Shaping a nanobody against an FHA domain

The target is an FHA domain-containing protein from Chloroflexota, and the sequence used may be just one domain of it. The binder is a 119-residue nanobody, numbered sequentially along its chain rather than by an antibody scheme.

Target sequence: MKSKGKLAIHINNFGGATFVVTAPDVEGRIIGRSGNQDGFMPDIDLNDYGAREAGVSRRHAVLVNYGGDVHIIDLDSVNGTFINGERLMPNQPYRFDQGDQISIGNLVLQIEPLAEK

Starting nanobody: QVQLQESGGGLVQAGGSLRLSCAASGTLVSNNNMGWYRQAPGKQREWVAGIFILGFVNYADFVKGRFTISRDNAKNTVFLQMNSLKPEDTAVYYCNRLEADFNIDLQPWGKGTQVTVSS

Folding the sequences together gives this model.
């Protein structure tokens, strides 16, 4: 999917909560869970959705603009990032499309573009 | 062993600019996610900015639009360009590698570089 406009991130667990973030450009969108050690706040903070229990790292994965398309990179997370059940190599970009299931540890997300302006 | 040497700090008036450098040895900045942290007196060390292996970046909200992280892989060096400085930016600034579950107390820190912003 093209990395422009805004993205909707749906958490398939816990009744289908949704985040909206600006699509990545030079700045990536970090997926993870917040903690209190260093003031770090991910752009997609899974803390309220059982992230610790589901094995989500603080800096787990990042959405990036790679070649004009949205890619996901696992940030060498403890429990891994998966696309449709296939584990990603750390620190390598993987393209994905609307409808793909993205697992952050044991939490499952789906990501889709919102209407471009 | 990993060694990090921060430099470029100093005294500057509010609204001014500074450029910090972090020279690394014992590791390649090109092979790591790298970041800047800061610590003011009596406060916890806090994350400021990150640059990731493929060159994308991420910033703490309190510095967005004012600070820019970059690196020069040939010099094995990470930079932090700080513009529109405020007295609240007064701190010792440190660089380090970023890890998924970074433990601030267990990392090999450099000496840092002092940034002092006067009103």
């Amino acid at each position: 999917m093209k990395s422009k406009g805004k993205l909707a991130i749906h958490i398939n667990n816990f009744g289908g909560a949704t985040f909206v973030v600006t699509a990545p450009d030079v700045e990536g969108r970090i997926i993870g869970r917040s903690g209190n050690q260093d003031g770090f706040m991910p752009d997609i903070d899974l803390n309220d959705y059982g992230a610790r229990e589901a094995g989500v790292s603080r800096r787990h994965a990042v959405l990036v603009n790679y070649g004009g398309d949205v890619h996901i990179i696992d940030l060498d997370s403890v429990n891994g990032t998966f696309i449709n059940g296939e584990r990603l190599m750390p620190n390598q970009p993987y393209r994905f499309d609307q409808g793909d299931q993205i697992s952050i540890g044991n939490l499952v997300l789906q990501i889709e573009p919102l209407a471009e302006k | 062993q990993v060694q990090l040497q921060e430099s470029g700090g100093g005294l500057v008036q509010a609204g001014g600019s500074l450029r910090l450098s972090c020279a690394a040895s014992g590791t390649l900045v090109s092979n790591n996610n790298m970041g800047w942290y800061r610590q003011a007196p009596g406060k916890q060390r806090e994350w400021v900015a990150g640059i990731f292996i493929l060159g994308f970046v991420n910033y703490a909200d309190f510095v967005k639009g004012r600070f820019t992280i970059s690196r020069d892989n040939a010099k094995n060096t990470v930079f932090l360009q700080m513009n529109s400085l405020k007295p609240e930016d007064t701190a010792v600034y440190y660089c380090n590698r970023l890890e998924a579950d970074f433990n601030i107390d267990l990392q090999p820190w450099g000496k840092g570089t002092q940034v002092t912003v006067s009103s």

The target's site combines hydrophobic strand residues (Ile30, Val62, Val64, Ile73) with loops carrying Glu27, Arg33, Phe40, Asp43, Arg58 and Arg59. The nanobody starts with CDR2 against the strands and CDR3 among the loops. Every structure and ranking here is a computed prediction, with no measured affinity behind it. Each candidate is compared with the parent, the best design so far.

What does I53N+D101L+F102I do to the starting nanobody? It ranks far worse, with no reliable pose. In the parent, CDR2's Ile53 rests on target Asn91, while in CDR3 Phe102 only grazes the target and Asp101 forms a salt bridge with target Arg33 and hydrogen bonds to Ser57 and the Arg58 backbone. Leucine cannot make those polar bonds, a plausible cost, though any of the mutations could contribute.

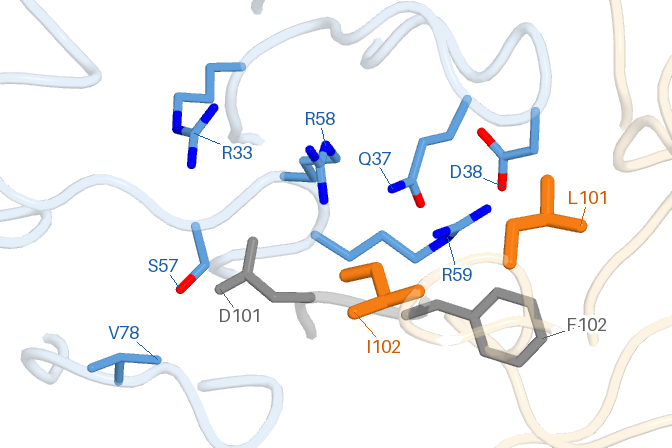
D101L and F102I are overlaid on the parent's pose near target Arg33, Ser57 and Arg58, with old side chains gray, new ones orange and target residues blue. Here and below, any dashes link polar atoms that lie close in one sampled model; some don't hold up in repeat predictions, and the text doesn't count them.

How does F56Y+D101E fare? This candidate ranks worse. CDR2's Phe56 lies on target Val62, Val64 and Ile73; tyrosine leaves Val62 and hydrogen bonds to the Asn65 backbone. Glu101 keeps the bridge to target Arg33 but loses the Ser57 hydrogen bond. The binder's Gln44 and Val57 also give up packing, so the new bond may not repay the losses.

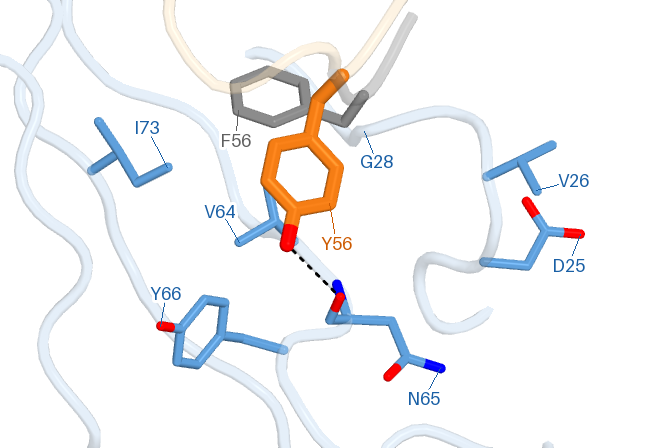
F56Y is shown with target Val64, Asn65 and Ile73.

What comes of N33D+E99T? It ranks better and becomes the parent. CDR1's Asn33 hardly meets the target, whereas Asp33 packs against target Arg59 and forms a salt bridge with it. Position 99, in CDR3, only brushes that arginine before and after. A well-placed negative charge is the likely benefit, although neither mutation is tested alone. The gain comes even as binder Asp101 loses its hold on target Arg33 and Ser57.

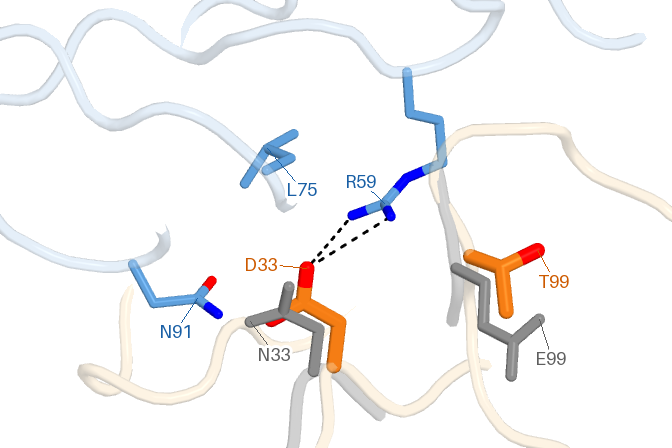
N33D and E99T appear with target Arg59, Leu75 and Asn91.

How does L54F+F102E compare? It ranks worse. CDR2's Leu54 touches target Pro93, and phenylalanine spreads onto Ile73, Asn91 and Gln92 as well. Phe102 lies against target Asp38, Phe40, Arg58 and Arg59 in this parent, but glutamate finds no stable contact. Binder Asp33 loses its salt bridge while Asp101 regains its own. Despite the nearby arginines, position 102 seems to need packing more than charge.

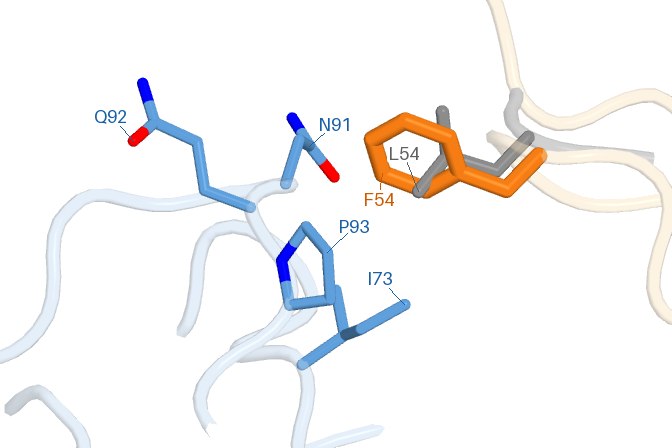
L54F is drawn with target Ile73, Asn91, Gln92 and Pro93.

What happens with D33S+F56W+L98I? The candidate ranks far worse and has no dependable pose. Serine removes the charge that pairs with target Arg59, and isoleucine reshapes CDR3's Leu98, which leans on the same arginine. Tryptophan enlarges the ring facing target Val64 and Ile73. Disturbing Arg59's partners is a reasonable suspect, but the effects cannot be separated.

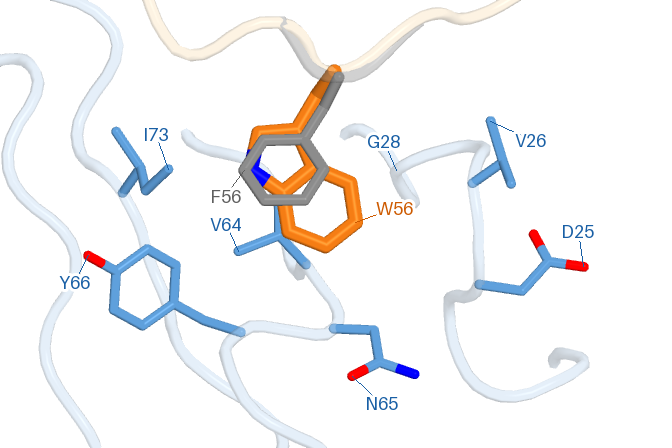
F56W is overlaid on the parent's pose beside target Val64, Tyr66 and Ile73.

Where does L54N+F56Y land? It ranks far worse, and its placement is uncertain. In the parent, Leu54 covers target Pro93 and Phe56 lies along Val64, Asn65, Tyr66 and Ile73. Both mutations add polar groups to this largely nonpolar contact, which may make it costlier to bury.

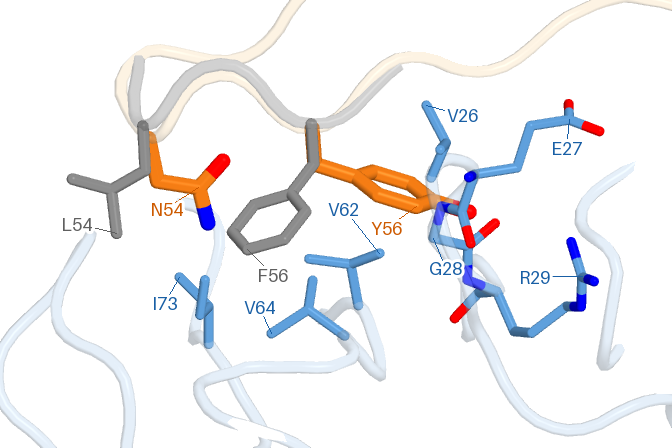
F56Y and L54N are placed on the parent's pose near target Val62, Val64 and Ile73.

And F56Y+D101T? This pair also ranks far worse, without a trustworthy pose. Binder Asp101 only skims target Ser57, Arg58 and Val78 here, though threonine removes a charge from an arginine-rich area. Tyr56 has now appeared in several lower-ranked candidates, which casts suspicion on its hydroxyl without isolating it.

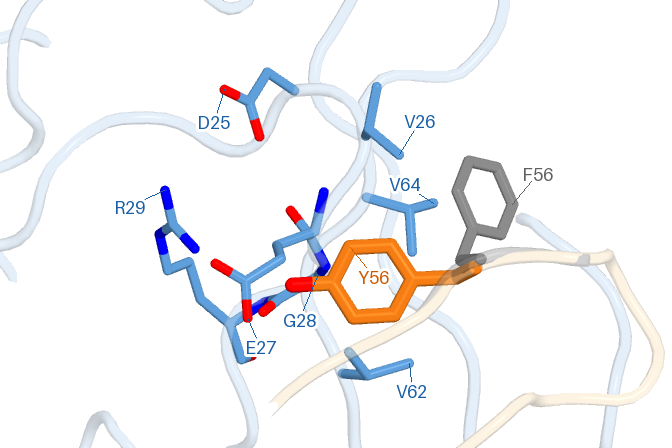
F56Y is superimposed on the parent's pose near target Val26, Val62 and Val64.

What is the effect of D101E+F102I? It ranks better, and both mutations carry forward. Glutamate is one carbon longer than the loosely engaged aspartate, and it forms a salt bridge with target Arg33, hydrogen bonds to Ser57 and packs against Ser57 and Val78. Ile102 leaves target Asp38 but stays on Phe40, Arg58 and Arg59. Binder Lys64 moves near the like-charged target Arg29. The extra reach probably helps, yet each mutation appeared earlier in a lower-ranked candidate, so context seems to matter.

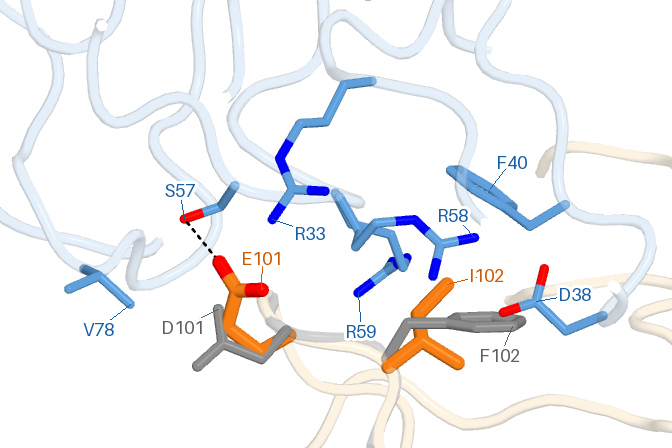
F102I and D101E are shown among target Arg33, Phe40, Ser57, Arg58 and Arg59.

How does the nanobody respond to F56W+Y59F? It ranks far worse, with no clear binding pose. Tryptophan adds bulk over target Val64 and Ile73. CDR2's Tyr59 packs on target Glu27 and bonds to it through the binder's backbone, both of which phenylalanine could in principle preserve. The parent's contacts do not explain this drop.

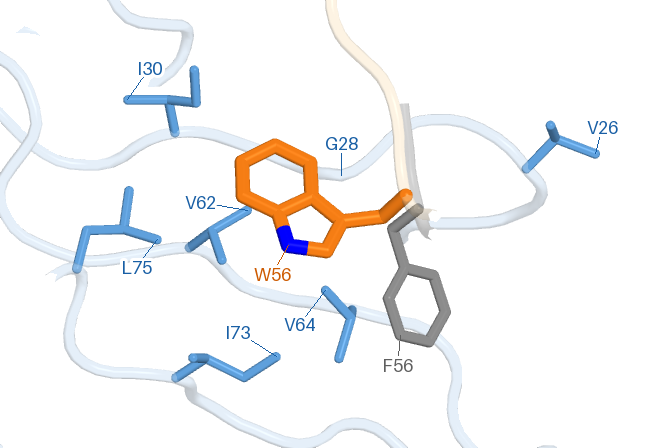
F56W is seen with target Ile30, Val62, Val64 and Ile73.

What about L54V+L98Y? The result ranks far worse and cannot be placed with confidence. Valine shortens the side chain reaching target Pro93, while tyrosine puts a large ring where Leu98 meets target Arg59. A gap at one spot or crowding at the other could be responsible.

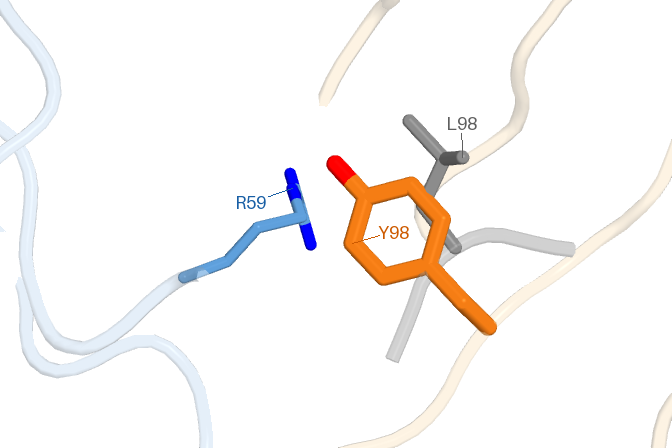
L98Y is overlaid on the parent's pose next to target Arg59.

How does N58H+E101Q turn out? It ranks far worse, leaving the pose unresolved. CDR2's Asn58 hydrogen bonds to the target's Gly28 backbone and Asp43 while resting on Ile30, an arrangement histidine's ring may not reproduce. Gln101 keeps glutamate's length but lacks the charge for a salt bridge with target Arg33. Either change could matter.

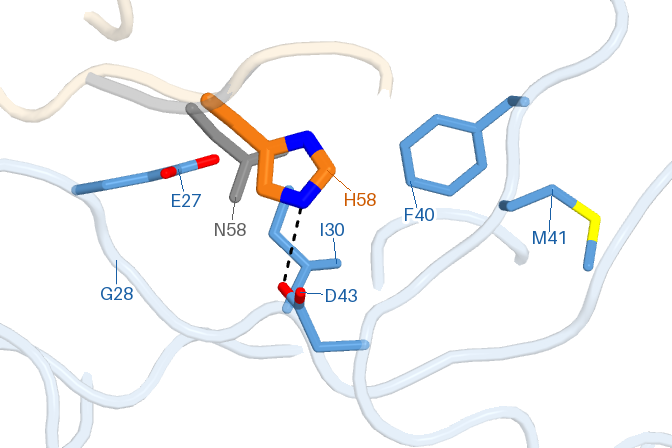
N58H is drawn near target Gly28, Ile30 and Asp43.

What follows from I53N+Y59R? This candidate ranks far worse, and no reliable complex emerges. Asparagine makes the contact with target Asn91 polar, and arginine replaces the ring lying on target Glu27. Opposite charges might be expected to pair there, but nothing shows that they do. I53N also belonged to an earlier steep drop, so it shares the suspicion.

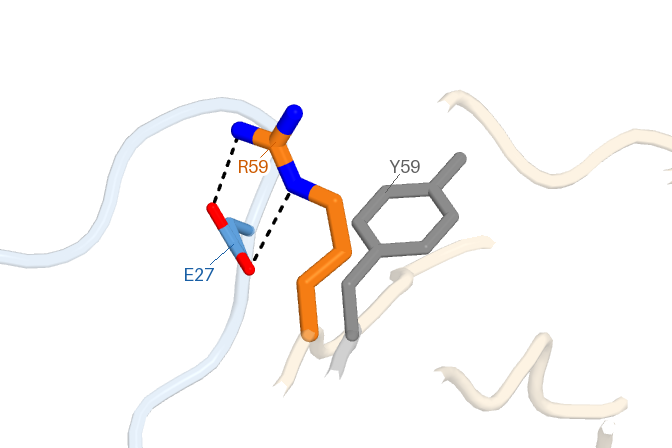
Y59R appears beside target Glu27.

How does A100T+I104T rank? Far worse than the parent. CDR3's Ala100 makes backbone-to-backbone hydrogen bonds with target Arg58 and Arg59, whereas threonine bonds to the Asp76 backbone instead. Thr104 gives up isoleucine's faint touch on target Asp38. Binder Leu54 and Lys64 gain contacts, but Asp33 loses its salt bridge and Gln44 and Phe52 lose packing. A branched side chain at 100 may push the loop out of position.

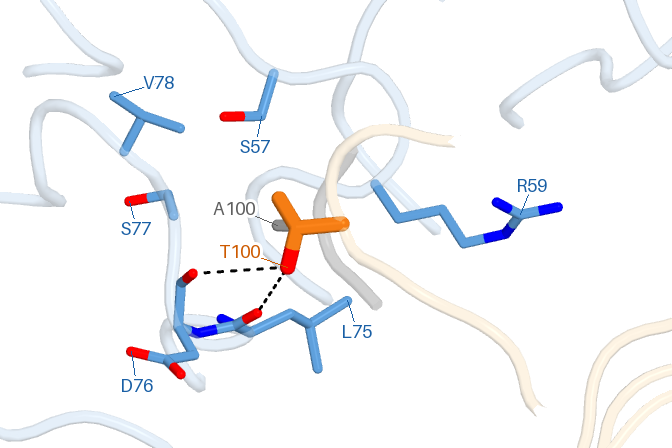
A100T is shown with target Ser57, Arg59 and Asp76.

What does F56W+I102L+Q107E bring? It ranks better and takes over as the parent. Trp56 keeps phenylalanine's packing on target Val64, Asn65, Tyr66 and Ile73 and adds a hydrogen bond to the Asn65 backbone. Leu102 touches the same residues as isoleucine, and CDR3 position 107 makes no lasting contact either way. Tryptophan offers the visible gain, but it ranked far worse with other partners, so the credit belongs to the combination.

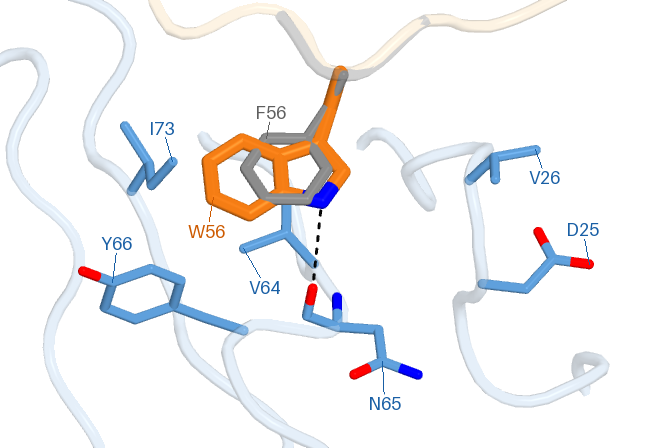
F56W is drawn against target Val64, Asn65, Tyr66 and Ile73.

Where does T99R+I104L stand? It ranks far worse, lacking a credible pose. Binder Thr99 and Ile104 make only glancing contact, with target Arg59 and Asp38 respectively. Arginine at 99 could repel target Arg59, and leucine might alter the loop's shape, but neither explanation is tested alone.

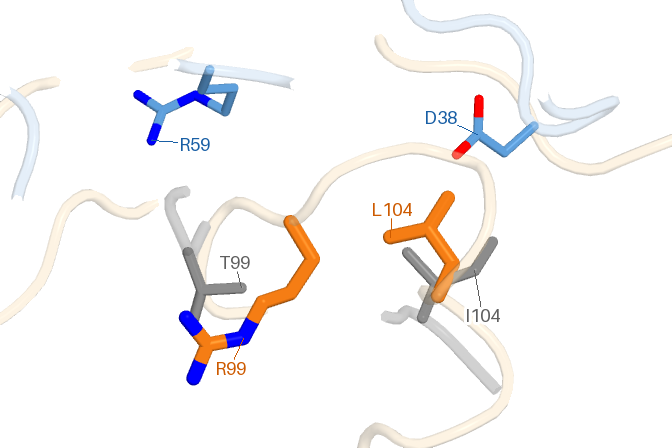
T99R and I104L are laid over the parent's pose near target Asp38 and Arg59.

What results from N58R+L102Y? The pair ranks far worse. Binder Arg58 gains a salt bridge with target Asp43 and a bond to the Met41 backbone, but loses asparagine's bond to Gly28. Tyr102 comes away from target Phe40 and Arg59, and binder Lys64 loses its bridge to target Glu27. The new charge pair apparently cannot offset the wider disruption.

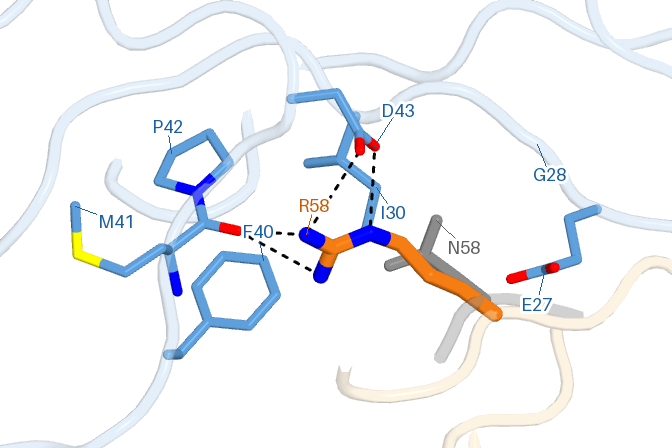
N58R is shown among target Gly28, Ile30, Met41 and Asp43.

How does F52Y+I53R+L102H do? It ranks worse. CDR2's Phe52 covers target Ile30, Val62 and Leu75, and tyrosine lets go of Ile30. Arg53 still rests on target Asn91. His102 keeps target Phe40 and Arg58 but loses Arg59, as does binder Asp33, and Leu54 leaves target Pro93. More polar side chains seem a poorer fit at these packing positions.

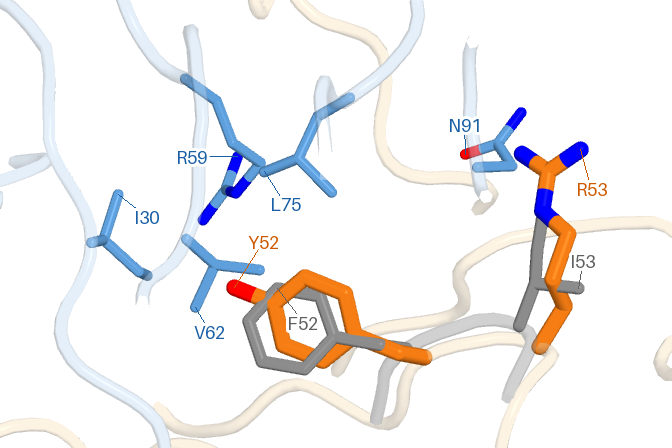
F52Y and I53R appear with target Ile30, Val62, Leu75 and Asn91.

What does F52Y+N58Q change? It ranks far worse. This time Tyr52 keeps all of phenylalanine's packing partners. Gln58 retains target Ile30 and Asp43 but drops the bond to the Gly28 backbone, as arginine did. That suggests asparagine's length matters, although so small a contact change does not fully explain the fall.

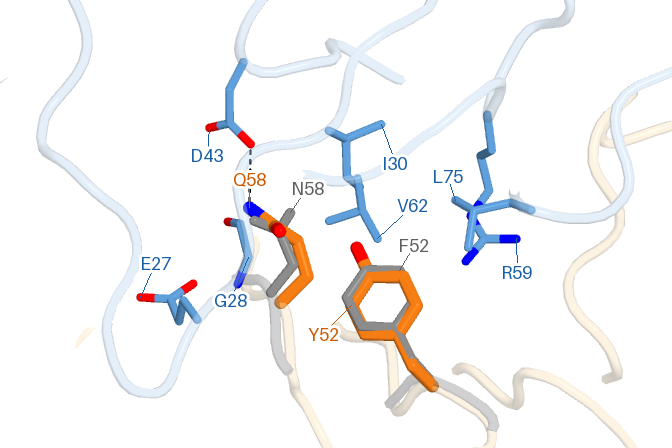
F52Y and N58Q are drawn near target Gly28, Ile30, Asp43 and Leu75.

The best design overall carries N33D+F56W+E99T+D101E+F102L+Q107E. It ranks far better than the starting nanobody, and its interface is predicted with confidence.

Final nanobody: QVQLQESGGGLVQAGGSLRLSCAASGTLVSNNDMGWYRQAPGKQREWVAGIFILGWVNYADFVKGRFTISRDNAKNTVFLQMNSLKPEDTAVYYCNRLTAELNIDLEPWGKGTQVTVSS

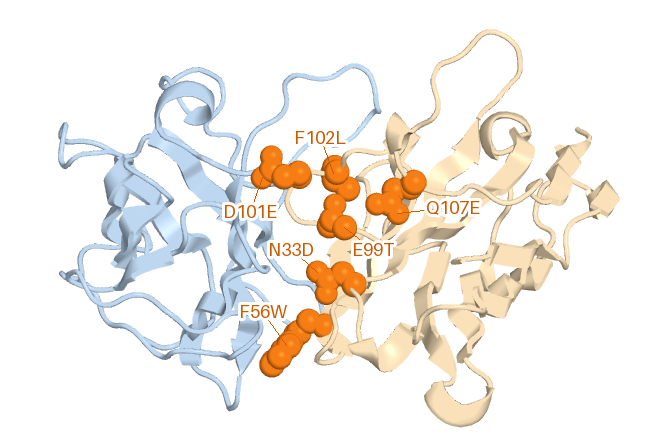
The final complex shows the target in pale blue and the binder in pale orange, with side chains that differ from the start as orange spheres.

So what does this target want from a binder? On the strands, the predictions favor large hydrophobic side chains in CDR2: Phe52 over target Ile30, Val62 and Leu75, and Trp56 (or phenylalanine) over Val64 and Ile73. Beside them, binder Ile53 and Leu54 meet target Asn91 and Pro93. They also favor a short amide, Asn58, linking target Gly28 and Asp43, with binder Val57 and Tyr59 supplying backbone bonds and Lys64 pairing with target Glu27.

At the basic loops, the predictions favor acids that reach their partners: binder Asp33 for target Arg59, and Glu101 for target Arg33. A small Ala100 suits the backbone pairing, while Leu98 packs on target Arg59 and Leu102 on Phe40, Arg58 and Arg59.

The modelled rankings argue against tyrosine at binder positions 52 and 56, polar residues at 53, 54 and 102, larger ones at 58 and 100, a positive charge at 99, and removing the acid at 33 or 101. Since every candidate combines mutations, these are tendencies, and a new bond appears to help only when the surrounding fit largely survives.